# Reading a nanobody's interface with a STAS/SEC14 domain protein

The starting design is a 122-residue nanobody that, as modelled, rests its CDR2 and CDR3 loops on a STAS/SEC14 domain-containing protein from Bacillota. The structures here are computed, and every change in binding reflects a model's prediction rather than a measurement.

The target sequence: MEIKDLHGKYFLKVDLERNLVYEKPIGYWTSEDVKRLHNDYVEKIVPLFNGEEWAKLCDLSAYKVSMITEDIQDHVEWGWKNAFTTAATVLDKYDNYRSVIELQMKIAAKDKSFKQEFFYKIENAEKWLKTQGF

The starting nanobody: QVQLQESGGGLVQAGGSLRLSCAASGNITSNYNVGWYRQAPGKEREFVAGISASLYPVYADSVKGRFTISRDNAKNTVYLQMNSLKPEDTAVYYCAVTLSHKLGRASYYQYWGQGTQVTVSS

Predicted complex (target, then binder):
């Protein structure tokens, strides 16, 4: 299943056999962009997992650092209550703001039990997710 | 290597209850998700309920609201409380463990118990 944002800010692809969501945010984001993304997870994606643990591969290589940390935090907190336990995040190693983006994602996912790792290549994120049961 | 032993099966009248236990010989607390499957004569093994290492429970639609899965990590044991039993619940019940989070795929389970018979009379 694939979902494209009507405002062009993200692409989502769901692999139901792996309980894995590929998420690609694009450009600068506002709180309204996070709200649309969150609604897609609530209404269209998470019900398909039937309460099973699920993970994201989040490709941030086209994302621009944005003032949405609290909105991301709210989304992740909801996700944890709905079996979102694991995220692999891909950064652009040539982005001057990559460390700021990494910090934003770490702050947003404060729960000690939530598993999060950062990569520069999608293939390495895939390998790590497989070691986590995805 | 993990060995699994089911217990708690038996004969019960429709509307009755049973509690199944799955005791593990190896430590399953950190990484293994646990599933309960059942198999009636002439049918394929089907998913009943599962519980992740992080304690997220999952139920097949046919048992939702009647069965409750729980996990006691201190005892390395998983329980299936079965209430409001129906004749259609008659089967051999198996517990199994997997590292996968896709609990409804029997082929993903690495270790299986020997099963316990549950018979529900009308």
């Amino acid at each position: 299943m694939e979902i494209k944002d009507l405002h062009g800010k993200y692409f989502l692809k769901v692999d139901l056999e792996r309980n894995l969501v590929y998420e690609k945010p694009i450009g600068y984001w506002t709180s309204e962009d996070v709200k649309r993304l969150h609604n897609d997870y609530v209404e269209k994606i998470v019900p398909l997992f039937n309460g099973e643990e699920w993970a994201k591969l989040c490709d941030l290589s086209a994302y621009k650092v944005s003032m949405i940390t609290e909105d991301i935090q709210d989304h992740v907190e909801w996700g944890w209550k709905n079996a979102f336990t694991t995220a692999a995040t891909v950064l652009d190693k040539y982005d001057n703001y990559r460390s700021v983006i990494e910090l934003q994602m770490k702050i947003a996912a404060k729960d000690k039990s939530f598993k999060q790792e950062f990569f520069y290549k999608i293939e390495n994120a895939e390998k790590w997710l497989k070691t986590q049961g995805f | 290597q993990v060995q699994l032993q089911e217990s708690g099966g038996g004969l019960v009248q429709a509307g009755g209850s049973l509690r199944l236990s799955c005791a593990a010989s190896g430590n399953i607390t950190s990484n293994y998700n646990v599933g309960w499957y059942r198999q009636a004569p002439g049918k394929e093994r089907e998913f009943v309920a599962g519980i992740s290492a992080s304690l997220y429970p999952v139920y097949a639609d046919s048992v939702k609201g009647r069965f409750t899965i729980s996990r006691d990590n201190a005892k390395n044991t998983v329980y299936l409380q079965m209430n409001s039993l129906k004749p259609e619940d008659t089967a051999v019940y198996y517990c199994a463990v997997t590292l996968s989070h896709k609990l409804g795929r029997a082929s993903y389970y690495q270790y299986w118990g020997q099963g316990t018979q549950v018979t529900v009379s009308s």

Residues are numbered sequentially along each chain, without an antibody numbering scheme.

The site is made mostly of target loops and includes the acidic residues Glu17, Glu52 and Glu53. In the binder's CDR2, Ser52 and Ser54 hydrogen-bond to the target's Glu53, Tyr56 reaches toward its Trp80, and Val58 lies against its Gly51 and Glu52. In CDR3, His101 sits against the end of the target chain, the backbone of Leu103 bonds to Glu52, and Lys102 and Arg105 form salt bridges with Glu52 and Glu17, respectively.

Each mutant is built on the running best and compared with it.

## S54L

If we make S54L, do we lose predicted affinity? No, we gain it. The binder's Ser54 offers a hydrogen bond to the target's Glu53. Leucine gives that up and packs against Glu53, Trp80 and Thr85. A hydrophobic side chain covering this patch is probably worth more than a polar bond that must compete with water. This mutant becomes the running best.

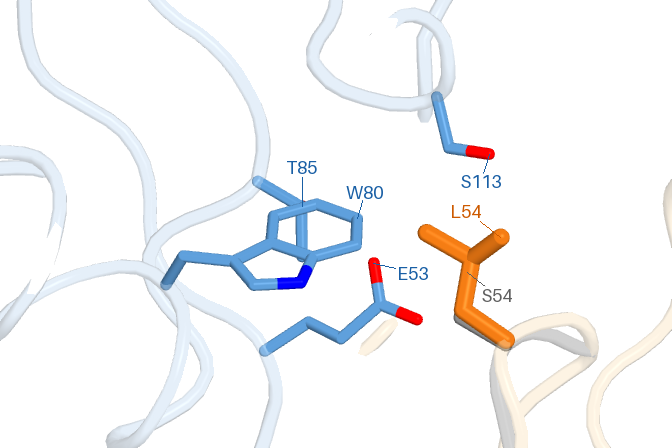
S54L near the target's Glu53, Trp80 and Thr85, with the old side chain in gray, the new one in orange and target residues in blue. Dashes in these pictures mark polar contacts in a single prediction; only those that persist from model to model count as bonds in the text.

## S52P

Would you expect S52P to loosen this binder's hold on the target? Yes, the predicted hold loosens sharply. The binder's Ser52 both touches and hydrogen-bonds to the target's Glu53, while the proline mutant has no reliable placement on the target. Proline lacks a hydrogen-bond donor and restricts the backbone, either of which could unsettle CDR2. Serine stays.

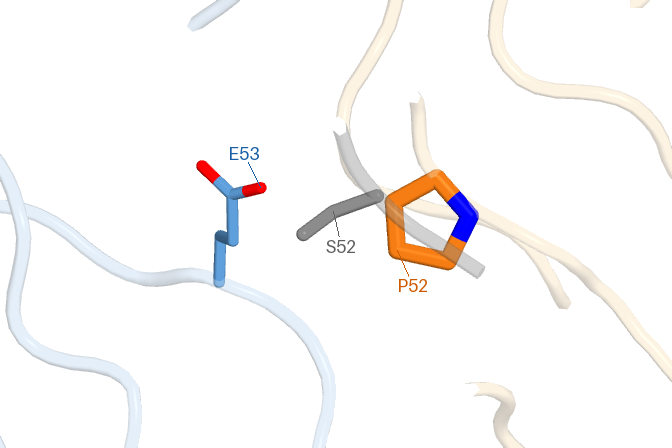
S52P beside the target's Glu53.

## L103E

Is L103E a gain or a loss for binding? Seemingly a large loss, by the prediction. The binder's Leu103, in CDR3, bonds to the target's Glu52 through its backbone. With glutamate there, the model cannot settle on how the proteins meet. An added negative charge beside Glu52 may contribute, though this mutant cannot separate that from the loss of leucine. We keep Leu103.

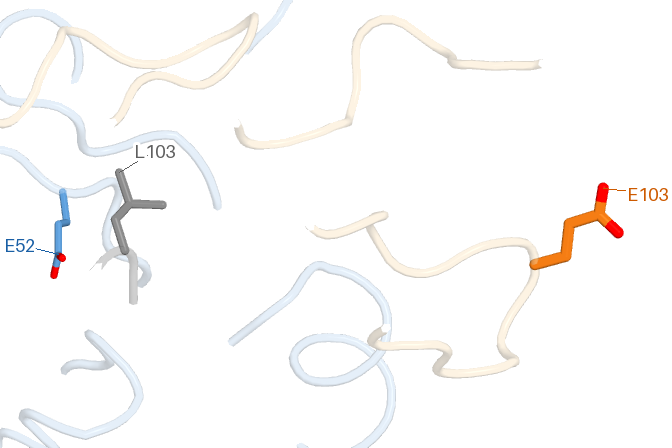
L103E, laid onto the earlier design's pose, beside the target's Glu52.

## L103N

Does L103N render the binder less effective at binding the target? Yes, it is predicted to be far less effective. Asparagine is neutral and keeps the same backbone bond to the target's Glu52, so the contacts do not explain the drop. Charge repulsion evidently cannot be the whole story at this position. The substitution is dropped.

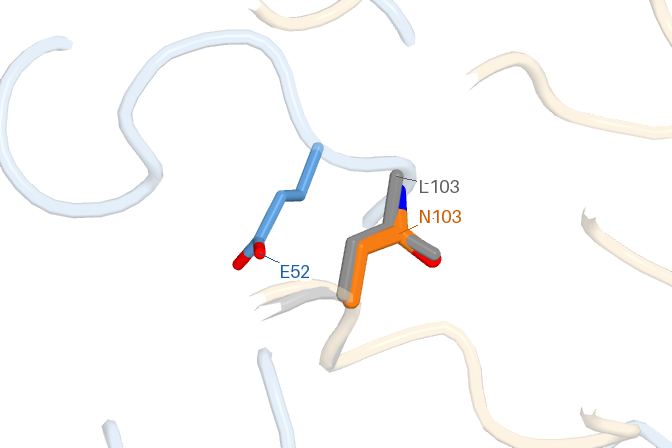
L103N beside the target's Glu52.

## L103R

In what direction, if any, would L103R move binding? Steeply downward, in the model. The backbone bond to the target's Glu52 survives again. Elsewhere, the binder's His101 gains a hydrogen bond to the target's Glu53, and Leu54 slips off that residue.

Acidic, neutral polar and basic replacements all fare badly. One inference is that leucine's hydrophobic side chain helps hold CDR3 in shape. The running best retains it.

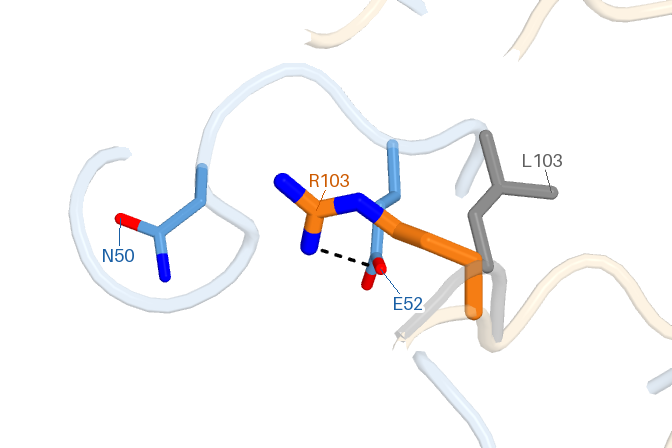
L103R near the target's Asn50 and Glu52.

## Y56W and H101Y

If we make Y56W and H101Y together, do we lose affinity? Yes, predicted affinity falls a long way. The binder's Tyr56 rests on the target's Glu53, Ala83 and Thr85 and bonds to the backbone of Trp80. Its His101 nestles against Glu53, Gly133 and Phe134, with hydrogen bonds to Asn19, Gln132 and Gly133.

The mutant yields no trustworthy complex. Larger rings may crowd these sites, but we cannot assign the loss to either substitution, and neither is kept.

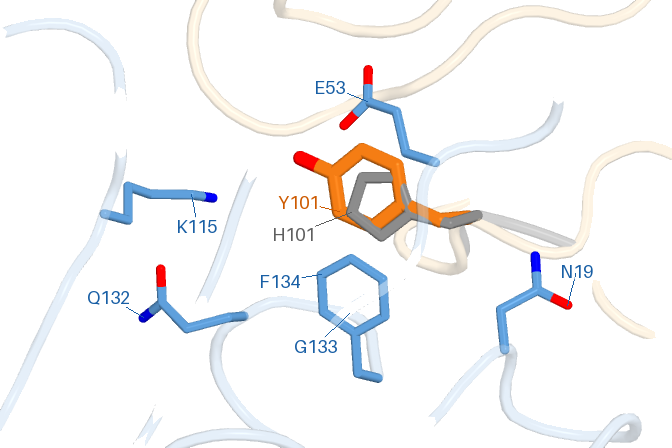
H101Y amid the target's Asn19, Glu53, Gln132, Gly133 and Phe134.

## P57L and K102H

Would you expect P57L with K102H to loosen the hold? Yes, the modelled hold is much weaker. Binder position 57, in CDR2, only grazes the target's Gly51 as either proline or leucine. At 102, histidine keeps lysine's bond to the target's Leu16 backbone and touches Glu17, but loses the Asn19 hydrogen bond and the Glu52 salt bridge.

Losing that charge pair is a plausible cause, although removing proline could also relax CDR2. Both substitutions are set aside.

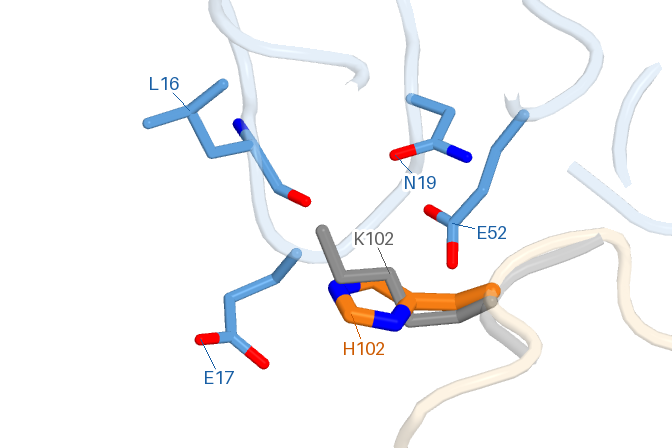
K102H near the target's Leu16, Glu17, Asn19 and Glu52.

## V58Q and H101R

Is the mutant with V58Q and H101R a gain or a loss? The prediction points to a heavy loss. The binder's Val58 sits against the target's Gly51 and Glu52, which glutamine merely brushes. Arg101 preserves much of histidine's role and adds a salt bridge to the target's Glu53, but loses the backbone bond to Asn19.

CDR2 also shifts, with Leu54 leaving the target's Glu53 and Trp80 for Lys115. Whichever substitution is responsible, a new salt bridge does not guarantee a better interface. The running best is unchanged.

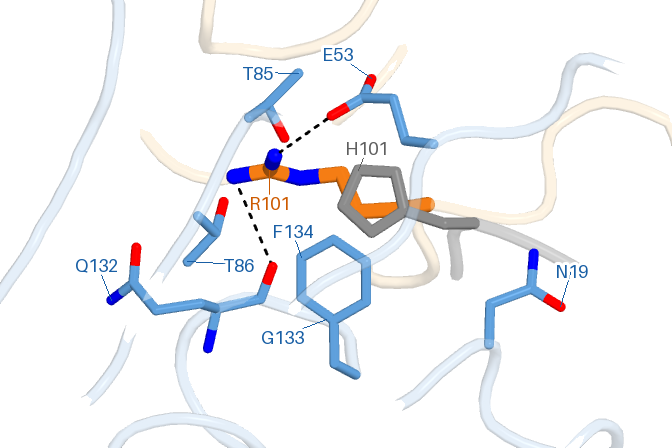
H101R near the target's Asn19, Glu53, Gln132, Gly133 and Phe134.

## K102T

Does K102T make the binder less effective? Yes, predicted binding is weaker. Threonine touches the target's Glu17 and bonds to its backbone, but gives up lysine's links to Leu16, Asn19 and Glu52. The binder's Arg105 also trades its Glu17 salt bridge for simple packing. A short, neutral side chain seems a poor substitute for one that carries a charge out to Glu52, so lysine stays.

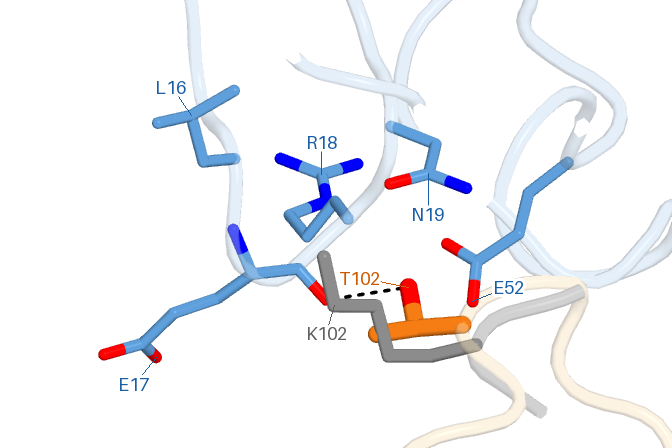
K102T among the target's Leu16, Glu17, Asn19 and Glu52.

## L54Y and L103N

Which way would L54Y with L103N move binding? Far downward, as computed. The mutant has no dependable pose, so we cannot tell what replaces the binder's Leu54 packing on the target's Glu53, Trp80 and Thr85, or its Leu103 bond to Glu52. L103N is already very costly alone, so this says little about tyrosine at 54. Neither goes forward.

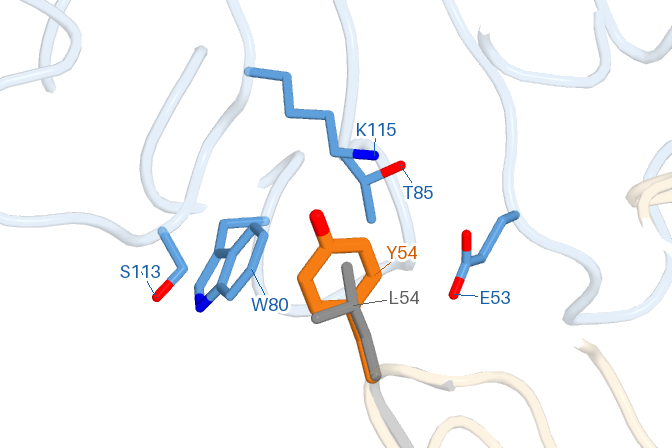
L54Y near the target's Glu53, Trp80 and Thr85.

## K102P

If we make K102P, do we lose affinity? Yes, predicted affinity falls. Proline leans on the target's Arg18 and Asn19, without lysine's hydrogen bonds or salt bridge. The neighbouring binder residue, His101, loses its bonds to Asn19 and Gln132. The binder's Arg105 and Tyr108 find new bonds to the target's backbone, apparently too little to compensate.

Every replacement tried at 102 loses the Glu52 salt bridge, which suggests that it matters. Lys102 remains.

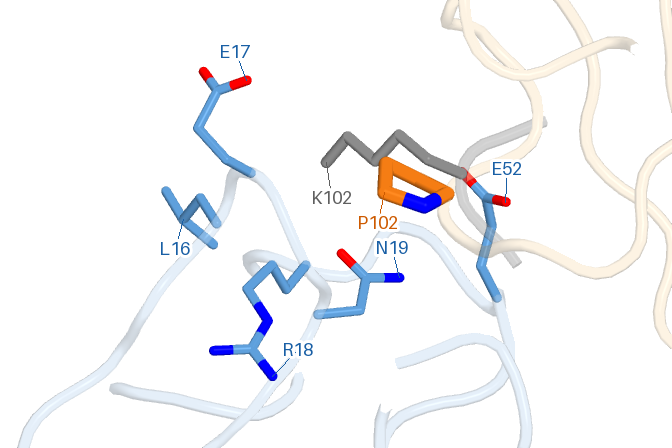
K102P near the target's Arg18, Asn19 and Glu52.

## S52N

Would you expect S52N to loosen the hold? Yes, it loosens greatly in the prediction. Like serine, asparagine touches and hydrogen-bonds to the target's Glu53. Its neighbours change, however: the binder's Leu54 loses contact with the target's Glu53 and Thr85, and Tyr56 comes off Glu53, even as CDR3 picks up hydrogen bonds.

Together with the proline result, this suggests that CDR2 seats best with a small donor at 52. We keep serine.

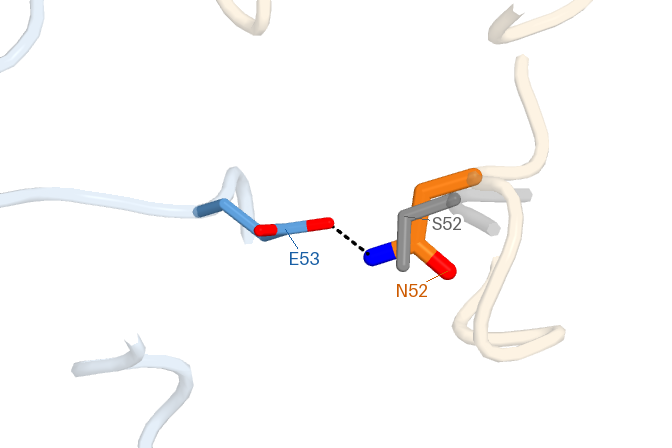
S52N beside the target's Glu53.

## V58I

Is V58I a gain or a loss for binding? Seemingly a loss, according to the model. Isoleucine lies against the target's Gly51 and Glu52 just as valine does, so the contacts offer no explanation. There may be little room for an extra carbon against this loop. The binder keeps Val58.

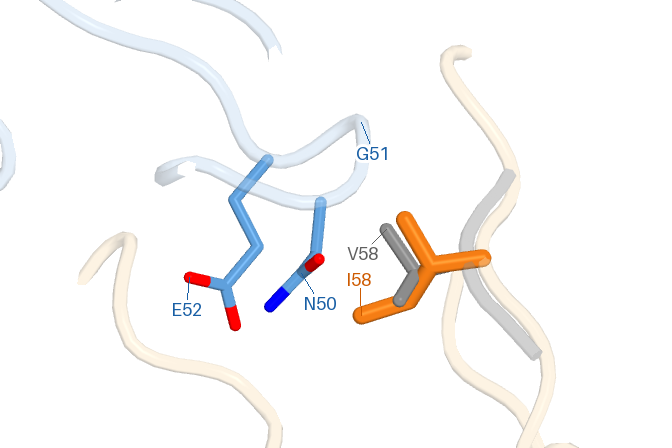
V58I near the target's Asn50, Gly51 and Glu52.

## R105K

Does R105K render the binder less effective? No, it is predicted to be about equally effective. The binder's Arg105 forms a salt bridge with the target's Glu17, while lysine makes no lasting contact. That bridge may contribute little, or a positive charge nearby may be enough. With no clear gain, arginine stays.

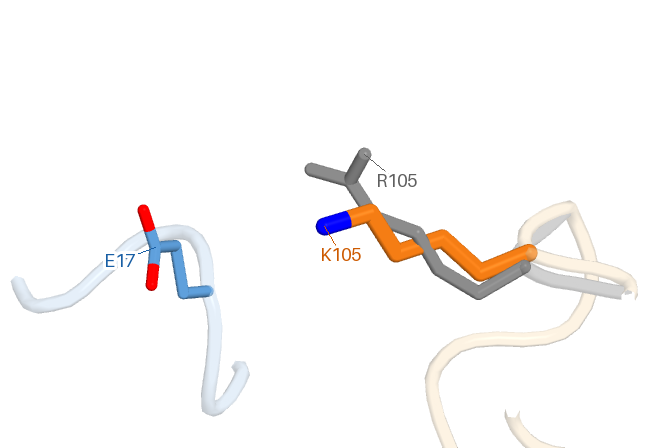
R105K near the target's Glu17.

## G104R and Y108K

In what direction would G104R with Y108K move binding? Upward, in the prediction. In CDR3, the binder's Gly104 hardly reaches the target's Glu52. Arginine forms a salt bridge and a backbone hydrogen bond with it, and also lies against the target's Asn50 and bonds to that residue's backbone. At 108, tyrosine's hydrogen bond to the target's Glu17 disappears, and lysine finds no steady partner.

The contacts point toward Arg104, but both substitutions add positive charge facing an acidic site, and neither is tested alone. The pair enters the running best.

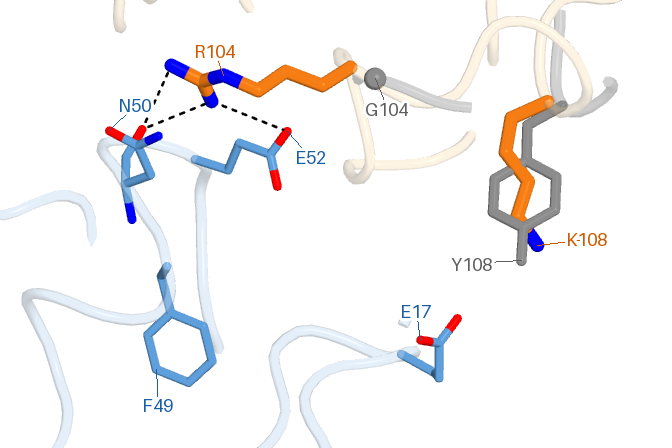
G104R and Y108K with the target's Glu17, Asn50 and Glu52.

## Y56R

If we make Y56R, do we lose affinity? No, predicted affinity rises. Arginine keeps tyrosine's packing on the target's Glu53 and Ala83 and its bond to the Trp80 backbone. It gives up Thr85 and adds a salt bridge to Glu53. Among smaller shifts, the binder's His101 gains a hydrogen bond to Glu53, while Lys102 now touches Asn19 without bonding to it.

Arginine probably suits this spot because it does most of tyrosine's work while pairing with the nearby acid. This mutant becomes the running best.

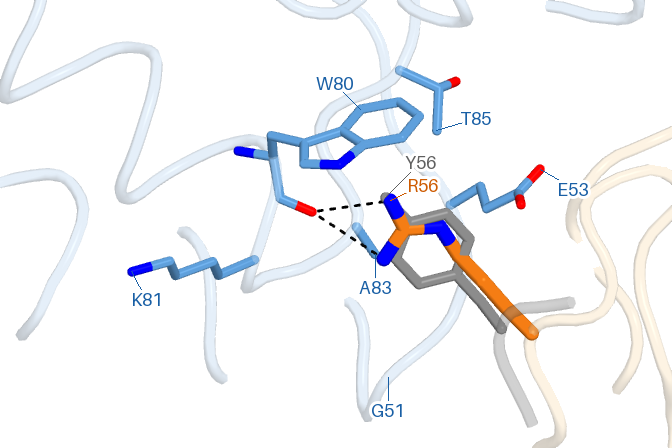
Y56R near the target's Glu53, Trp80, Ala83 and Thr85.

## The final design

The overall best carries S54L, Y56R, G104R and Y108K. It is predicted to bind far better than the start, and the model is confident in its interface.

Its sequence: QVQLQESGGGLVQAGGSLRLSCAASGNITSNYNVGWYRQAPGKEREFVAGISALLRPVYADSVKGRFTISRDNAKNTVYLQMNSLKPEDTAVYYCAVTLSHKLRRASKYQYWGQGTQVTVSS

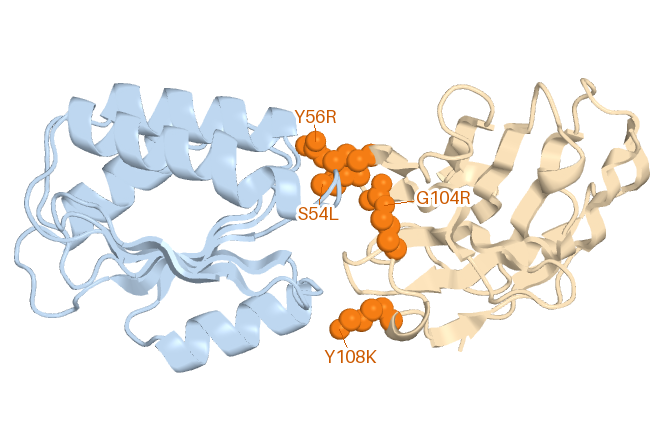
The whole final complex, with the target in pale blue, the binder in pale orange and the side chains that differ from the start as orange spheres.

## What this target wants

The predictions favor positive charge placed around the target's Glu52 and Glu53. The binder's Lys102 and Arg104 pair with Glu52, though Arg104 is only tested alongside Lys108. Arg56 pairs with Glu53, supported by a small donor at Ser52 and by His101, which also fits against the end of the target chain. Position 105 accepts either arginine or lysine.

They also favor hydrophobic side chains in particular places: leucine at binder position 54 over the target's Trp80 and Thr85, compact valine at 58 against Gly51, and leucine at 103, whose backbone bonds to Glu52.

The modelled results argue against polar or charged residues at 103, proline or asparagine at 52, isoleucine at 58, and giving up lysine at 102. Replacing His101 also looks risky, though the evidence comes only from paired substitutions. Added charge seems to help most where it leaves the surrounding fit intact.